# Designing a minibinder for an M10 metallopeptidase domain protein

The target is an M10 family metallopeptidase C-terminal domain-containing protein from Neisseriaceae.

Target sequence: MSGEEGNDFLYGMGGNDTLSGGNGNDHLNGGDGDDYLAGGLGSDTIITGAGRDTVAFTAADIREGSIDRLLDFNPETDKLDLSGMRSLLTGSNANLSWSKMFVDKDPEVILQKDHPYLIFDTEQQTLAYRAAGSSSSTVFAKSDSDDPSKWLDASNIIG

Starting binder sequence: DDERLFMSRLKRMGKKGFLEALAELINKNLGSDYSVEEVERRVESALAAAKGDKVYFSFSSPDGKDRMLFIIPKKQLEEILRR

Structure prediction before any mutation:
């Protein structure tokens, strides 16, 4: 099911669904079942719901720089699919898995300059991509959960 | 907003409660004023027209710019509407 243009609300309710918001600031709710959710371009709100759900991002999301809010992502059951971001990895980095680039933000740790990273900020509850050679990162996902516990680690990342 | 619990609430509702909750959700999010009767007519028409095991229905904002789209298993919707 796709919202295409406009700011749309997509509800999967029950069953295993595939929801795509498309362009615009969309609201996706997987509902029950094992769902695949792609906010698309824009700043989207994503509720994964019950079940084993997957939230997907692409290189276009990084280039746009918008941030999706994940309201109930469950690290016990849910995954981030970053396979659509692989075009950001070039040269000697083209074969790195996204999960192996995952690090917790730590100002006392010096990151390798020519290595890409996914940087999780536990204070802001955000996930960002830092390109190889870059001095800055692009936040693309944020948890908005009432529970301050860590909502994501490397085991949740596919791609 | 309790949207995160919407599916849990639906499982415990009868037909009237489901349609009222759905209308409230739609009108809140789209800034619309669909009556419960209009929502029921749309949902029942979608159920009758469904060709597979899922029913799709949607509602639009008054200016047509925003939509709410719903997917629900056909059997689940049939059960709710029998209550």
């Amino acid at each position: 099911m796709s919202g295409e243009e406009g700011n749309d609300f997509l509800y999967g309710m029950g069953g295993n669904d595939t929801l795509s918001g498309g362009n615009g600031n969309d609201h996706l709710n997987g509902g029950d079942g094992d769902d695949y959710l792609a906010g698309g371009l824009g700043s989207d709100t994503i509720i994964t719901g019950a079940g084993r759900d997957t939230v997907a991002f692409t290189a276009a999301d990084i280039r746009e720089g918008s941030i999706d809010r994940l309201l109930d992502f469950n690290p016990e059951t849910d995954k981030l699919d970053l396979s659509g971001m692989r075009s950001l990895l070039t040269g000697s980095n083209a074969n790195l898995s996204w999960s192996k680039m995952f690090v917790d933000k730590d100002p006392e740790v010096i990151l390798q300059k020519d290595h890409p990273y996914l940087i999780f900020d536990t204070e802001q509850q955000t996930l960002a991509y830092r390109a190889a050679g870059s001095s800055s990162s692009t936040v693309f996902a944020k948890s908005d959960s009432d529970d301050p516990s860590k909502w994501l680690d490397a085991s949740n990342i596919i791609g | 907003d309790d949207e995160r619990l919407f599916m849990s609430r639906l499982k415990r509702m009868g037909k009237k409660g489901f349609l009222e909750a759905l209308a409230e959700l739609i009108n809140k999010n789209l800034g619309s004023d669909y009556s419960v009767e209009e929502v029921e007519r749309r949902v029942e028409s979608a159920l009758a027209a469904a060709k597979g095991d899922k029913v799709y229905f949607s509602f639009s904002s008054p200016d047509g710019k925003d939509r709410m789209l719903f997917i629900i298993p056909k059997k689940q919707l049939e059960e709710i509407l029998r209550r």

All structures and binding effects described here come from computation, not measurement.

## Helix 1, strand 2 and the loop before it

Is p.Glu3Ser predicted to bring a gain, a loss or no change in binding?

Essentially no change. In the binder's first helix, Glu3 hydrogen-bonds to target Tyr11 and His27 and rests against both and Ile47, while its backbone bonds to target Asn29. Serine keeps only the packing on Tyr11. Binder Met7 gains contact with target Tyr11 and Asn29, which may compensate.

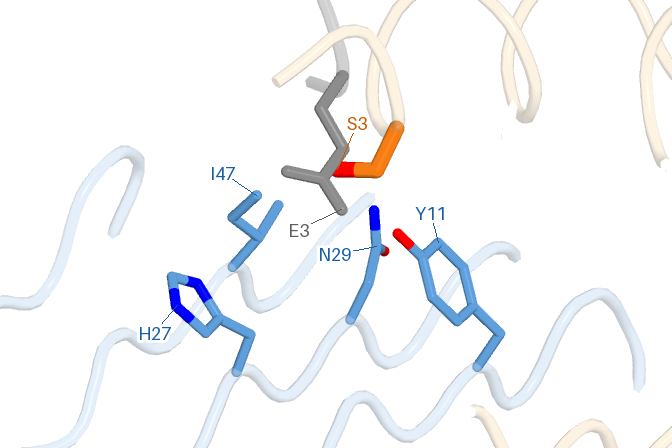
The p.Glu3Ser site beside target Tyr11, His27, Asn29 and Ile47, with the old side chain gray, the new one orange and target residues blue. Each close-up shows one of several predicted models, with close polar atoms joined by dashes; the text goes by what most predictions agree on, which may be fewer bonds.

Does predicted binding go up, go down or stay flat after p.Leu69Ile?

It stays flat. Binder Leu69, in strand 2, lies against target Met1 and pairs backbone to backbone with target Phe9 and Tyr11. Isoleucine, also hydrophobic and well suited to strands, preserves all this and adds contact with target Leu10, without clear benefit.

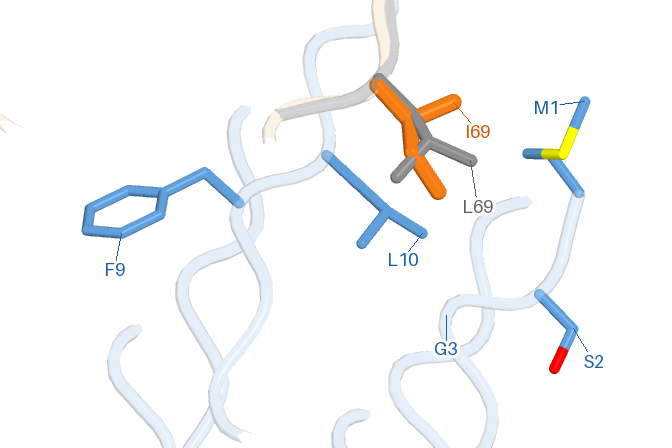
The p.Leu69Ile substitution with target Met1, Phe9 and Leu10.

Does p.Lys65Asn reduce modelled binding?

No, binding holds. Lysine and asparagine at this binder loop position both only graze target Gly6, Asn7 and Asp8, so the positive charge probably contributes little. Neighboring binder Asp66 loses its hydrogen bond to the target's Asn7 backbone at no evident cost.

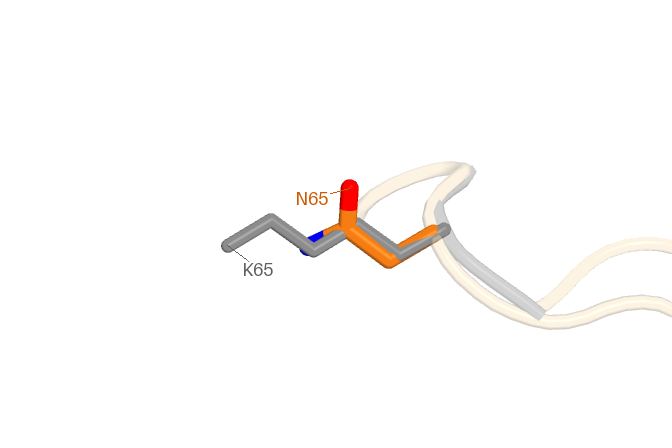
The p.Lys65Asn site, with no target residue near enough to draw.

## Side chains along helix 1 and strand 2

Would p.Glu3Tyr be a predicted gain or loss?

A loss. The mutant cannot be placed on the target with confidence, so its contacts are unknown. A rigid aromatic ring may fit poorly where the flexible glutamate reaches target Tyr11 and His27.

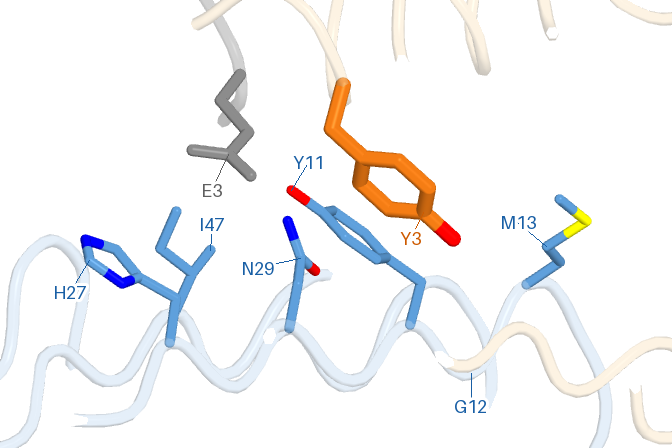
The p.Glu3Tyr substitution with target Tyr11, His27, Asn29 and Ile47.

Where does the p.Arg4Tyr mutant land in predicted binding, relative to the best design so far?

On par, so the starting design stays. Arg4 in binder helix 1 leans on target Leu71, whereas tyrosine leans on target Ile47. Trading one hydrophobic partner for another appears to be an even exchange.

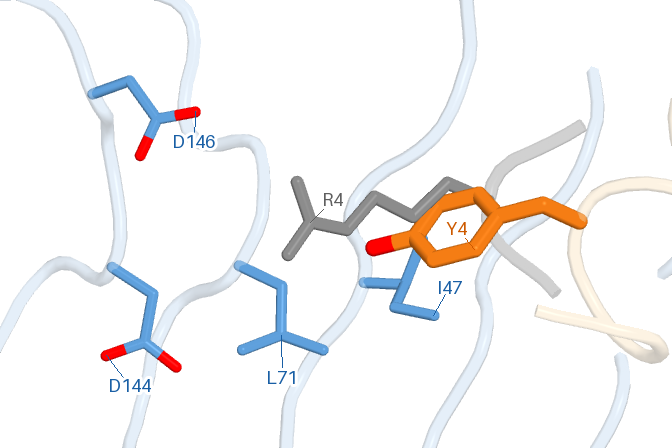
The p.Arg4Tyr substitution with target Ile47, Leu71, Asp144 and Asp146.

What is the computed result of p.Glu3Asn: gain, loss or no change?

No real change. The shorter, neutral asparagine still touches and hydrogen-bonds to target Tyr11, but gives up target His27, Asn29 and Ile47. As with serine, binder position 3 seems to manage without a negative charge.

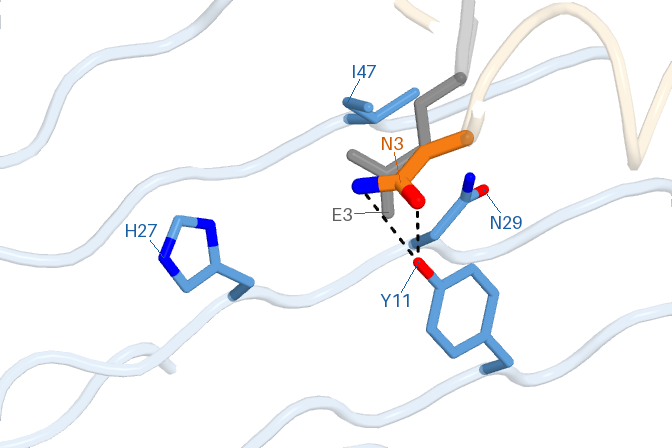
The p.Glu3Asn substitution with target Tyr11, His27, Asn29 and Ile47.

After p.Leu69Phe, is modelled binding up, down or flat?

Flat. Phenylalanine retains leucine's backbone pairing and its contact with target Met1, and also reaches target Asp8 and Leu10. This strand position apparently accepts various hydrophobic shapes, perhaps because the backbone does much of the work.

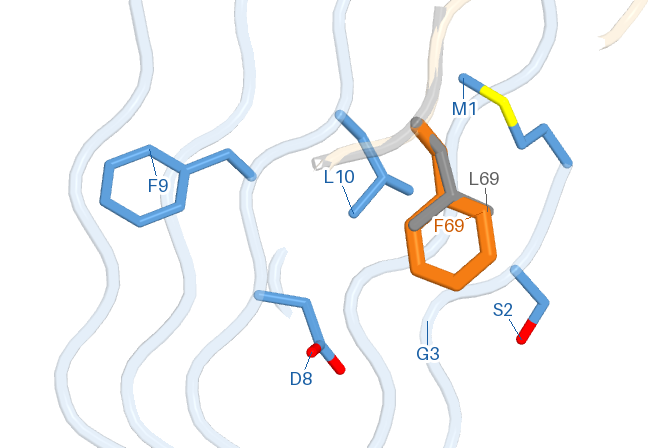
The p.Leu69Phe substitution with target Met1, Asp8, Phe9 and Leu10.

Is p.Phe70Tyr expected to reduce binding?

Yes, it reduces it. Phe70 in binder strand 2 nestles against target Tyr11 and Met13, but the tyrosine mutant yields no reliable bound structure. The only addition is a hydroxyl, which may be too bulky or too polar for this hydrophobic spot.

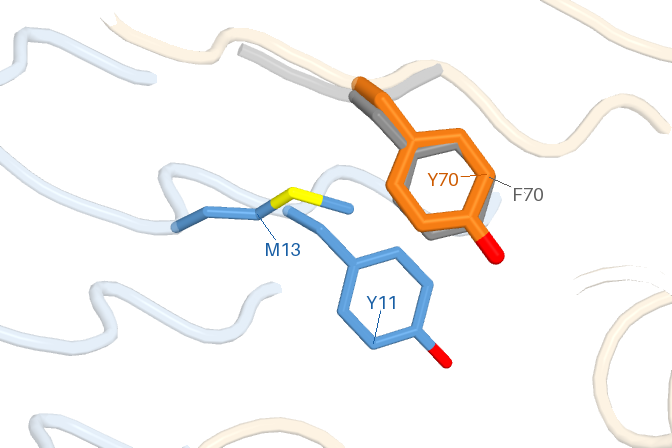
The p.Phe70Tyr substitution with target Tyr11 and Met13.

Would p.Glu3Ala be a gain or a loss for predicted binding?

A loss. Alanine touches only target Tyr11, and glutamate's hydrogen bonds are gone. Serine has the same lone contact and is tolerated, so contacts alone do not explain the difference. A polar group may matter at this binder position.

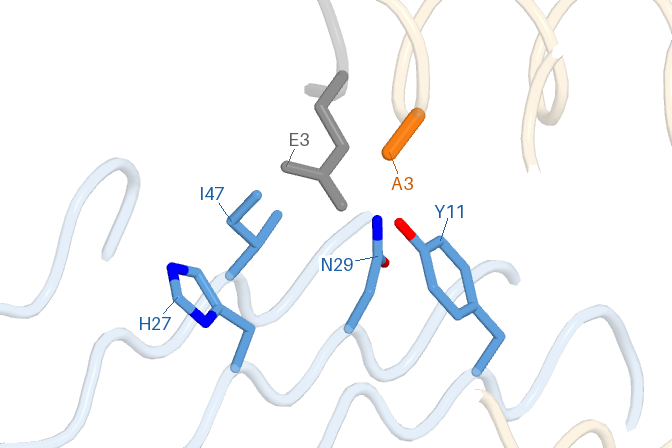
The p.Glu3Ala substitution with target Tyr11, His27, Asn29 and Ile47.

Where do the predictions put p.Pro73Tyr relative to the best design so far?

Below it. Pro73, in binder strand 2, sits against target Gly14, and tyrosine extends that contact to Gly15. Added contact is therefore no guarantee of improvement. Proline's compact, rigid ring may suit this glycine-rich target loop better.

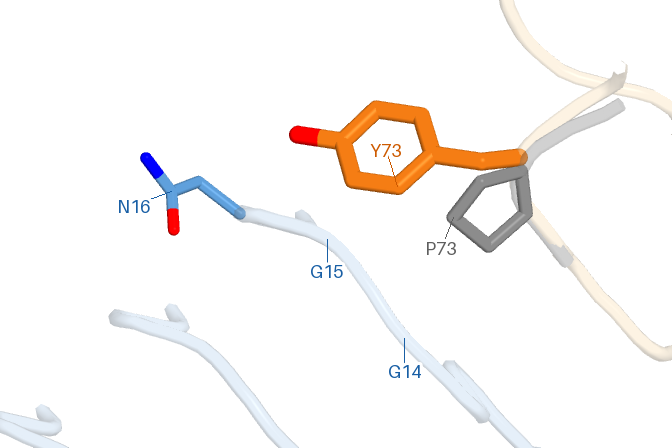
The p.Pro73Tyr substitution with target Gly14, Gly15 and Asn16.

## The binder's loops and helix 2

Do the models show a gain, a loss or no change from p.Asp66Asn?

No appreciable change. Asp66, in the binder loop before strand 2, touches target Asn7 and hydrogen-bonds to its backbone. Asparagine, similar in size but uncharged, keeps the contact and loses the bond. Binder Arg67 gains a salt bridge to target Asp8, possibly offsetting this.

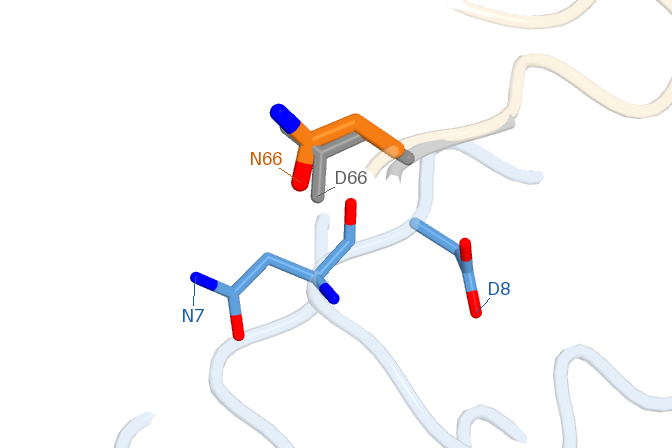
The p.Asp66Asn substitution with target Asn7 and Asp8.

Up, down or flat: where is predicted binding after p.Asp66Gln?

Up, and this mutant becomes the best design so far, carrying Gln66 forward. Glutamine loses aspartate's hydrogen bond and merely brushes target Asn7, Asp8 and Phe9. Elsewhere, binder Leu10 and Ile71 gain contacts with target Met13, but these also appear in mutants that do not improve, so the contacts leave the gain unexplained. Since asparagine does not help, length may matter as well as any relief of repulsion from target Asp8.

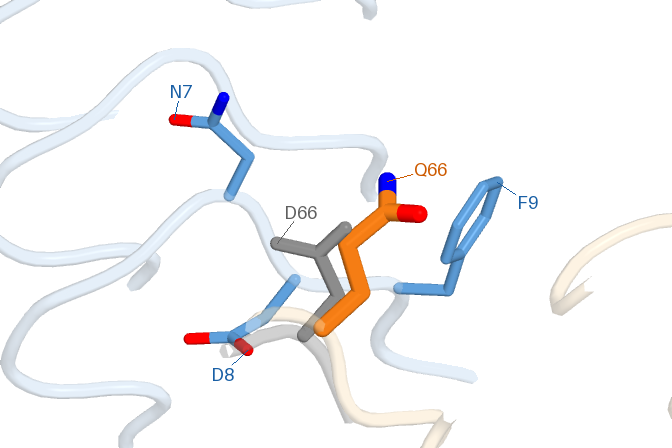
The p.Asp66Gln substitution with target Asn7, Asp8 and Phe9.

Does adding p.Ala21Asp reduce computed binding?

No, binding stays about level with the Gln66 design. Neither alanine nor aspartate at this position in binder helix 2 makes lasting contact with the target, so the new charge probably has little to act on.

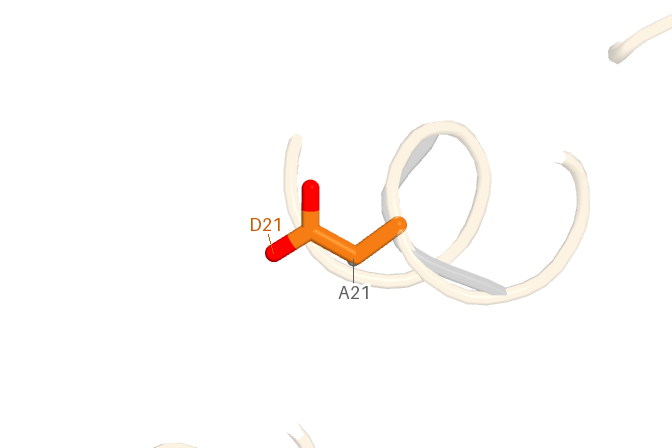
The p.Ala21Asp site, with no target residue within drawing range.

Would p.Asp53Glu be an expected gain or loss?

Neither one. The substitution keeps the negative charge and slightly lengthens a binder loop side chain, which has no consistent target partner before or after.

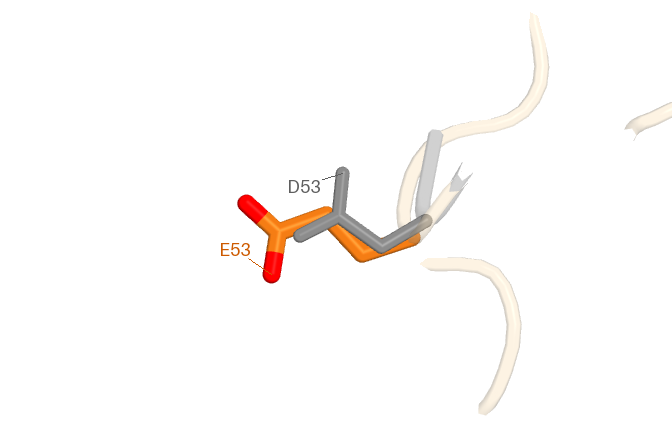
The p.Asp53Glu site, with no target residue close enough to show.

How does the modelled binding of p.Lys65Glu compare with the best design so far?

It is on par. Like lysine, glutamate only skims target Gly6 and Asn7. Positive, neutral and negative side chains all fare similarly here, suggesting that this binder position is peripheral.

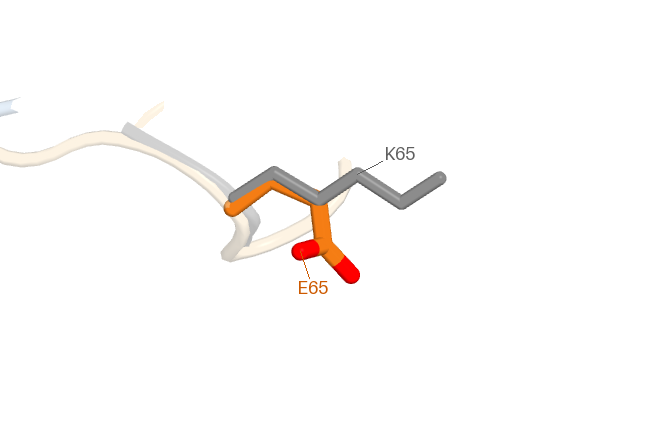
The p.Lys65Glu site, with no target residue near enough to appear.

## Strand 2 opposite target Tyr11

Is the prediction for p.Phe70Glu a gain, a loss or no change?

A loss. Glutamate still touches target Met13 but loses the ring's contact with Tyr11, and binder Phe18 also parts from Met13. A new hydrogen bond from binder Asn29 to target Tyr11 does not make up for it. Together with the tyrosine result, this suggests that the site prefers a purely nonpolar side chain.

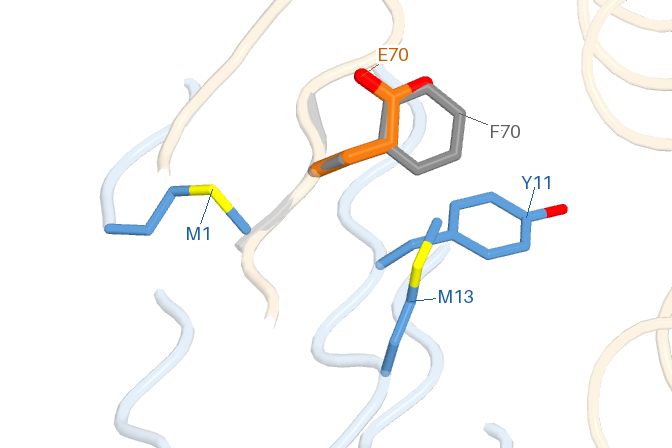
The p.Phe70Glu substitution with target Met1, Tyr11 and Met13.

Does p.Met68Asn send predicted binding up, down or neither?

Up, so the substitution is kept alongside Gln66. At this position in binder strand 2, asparagine lies against target Phe9 and Tyr11, just as methionine does. Binder Asn29 gains a hydrogen bond to target Tyr11 and binder Gln66 settles against target Asn7, although binder Ile71 loses a backbone bond to target Met13. The smaller, polar side chain may let its neighbors fit more closely while the Phe70 ring stays in place.

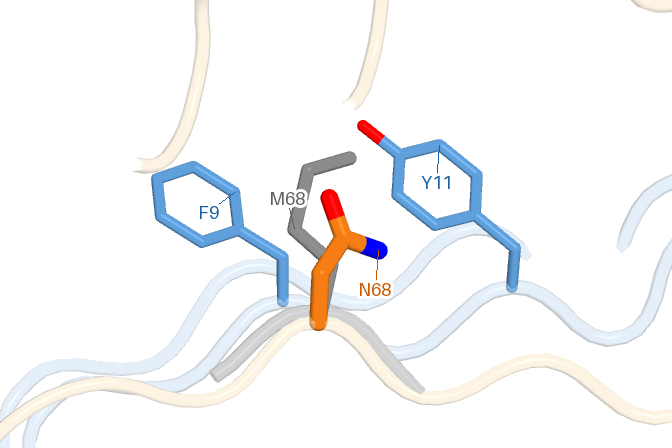
The p.Met68Asn substitution with target Phe9 and Tyr11.

## The whole interface

The best design overall is p.Asp66Gln + p.Met68Asn. Its predicted binding is far better than that of the starting design, and its interface is modelled with confidence.

Final binder sequence: DDERLFMSRLKRMGKKGFLEALAELINKNLGSDYSVEEVERRVESALAAAKGDKVYFSFSSPDGKQRNLFIIPKKQLEEILRR

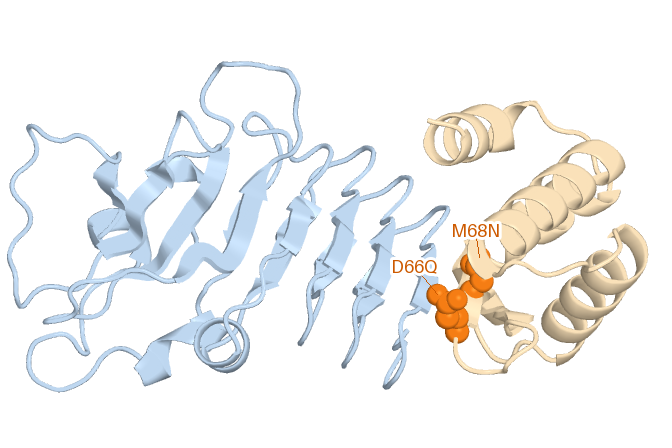
The final complex, with the target pale blue, the binder pale orange and the side chains changed by p.Asp66Gln + p.Met68Asn as orange spheres.

The predictions favor a binder that lays a strand alongside the target's, with the backbones of binder Arg67, Leu69 and Ile71 bonding to target Phe9 and Tyr11. Hydrophobic side chains surround this pairing. Binder Phe70 covers target Tyr11 and Met13, and binder Phe6, Met7, Leu10, Phe18 and Ile72 also gather around Met13. Binder Leu25 meets target Tyr11, and binder Leu30 meets target Phe9. At the edges, binder Lys11 and Lys54 form salt bridges with target Asp32 and Asp17, respectively. Most of these positions are never varied, so their roles rest on the modelled structure alone.

Among the binder positions tested, the predictions favor phenylalanine at 70, proline at 73, asparagine at 68 and glutamine at 66, which in the final model hydrogen-bonds to the target's Asn7 backbone. Position 69 accepts leucine, isoleucine or phenylalanine, and position 3 suits a polar, nonaromatic residue such as glutamate, asparagine or serine. The substitutions tried at 4, 21, 53 and 65 make little difference. The predictions argue against tyrosine or glutamate at 70, tyrosine at 73, and tyrosine or alanine at 3.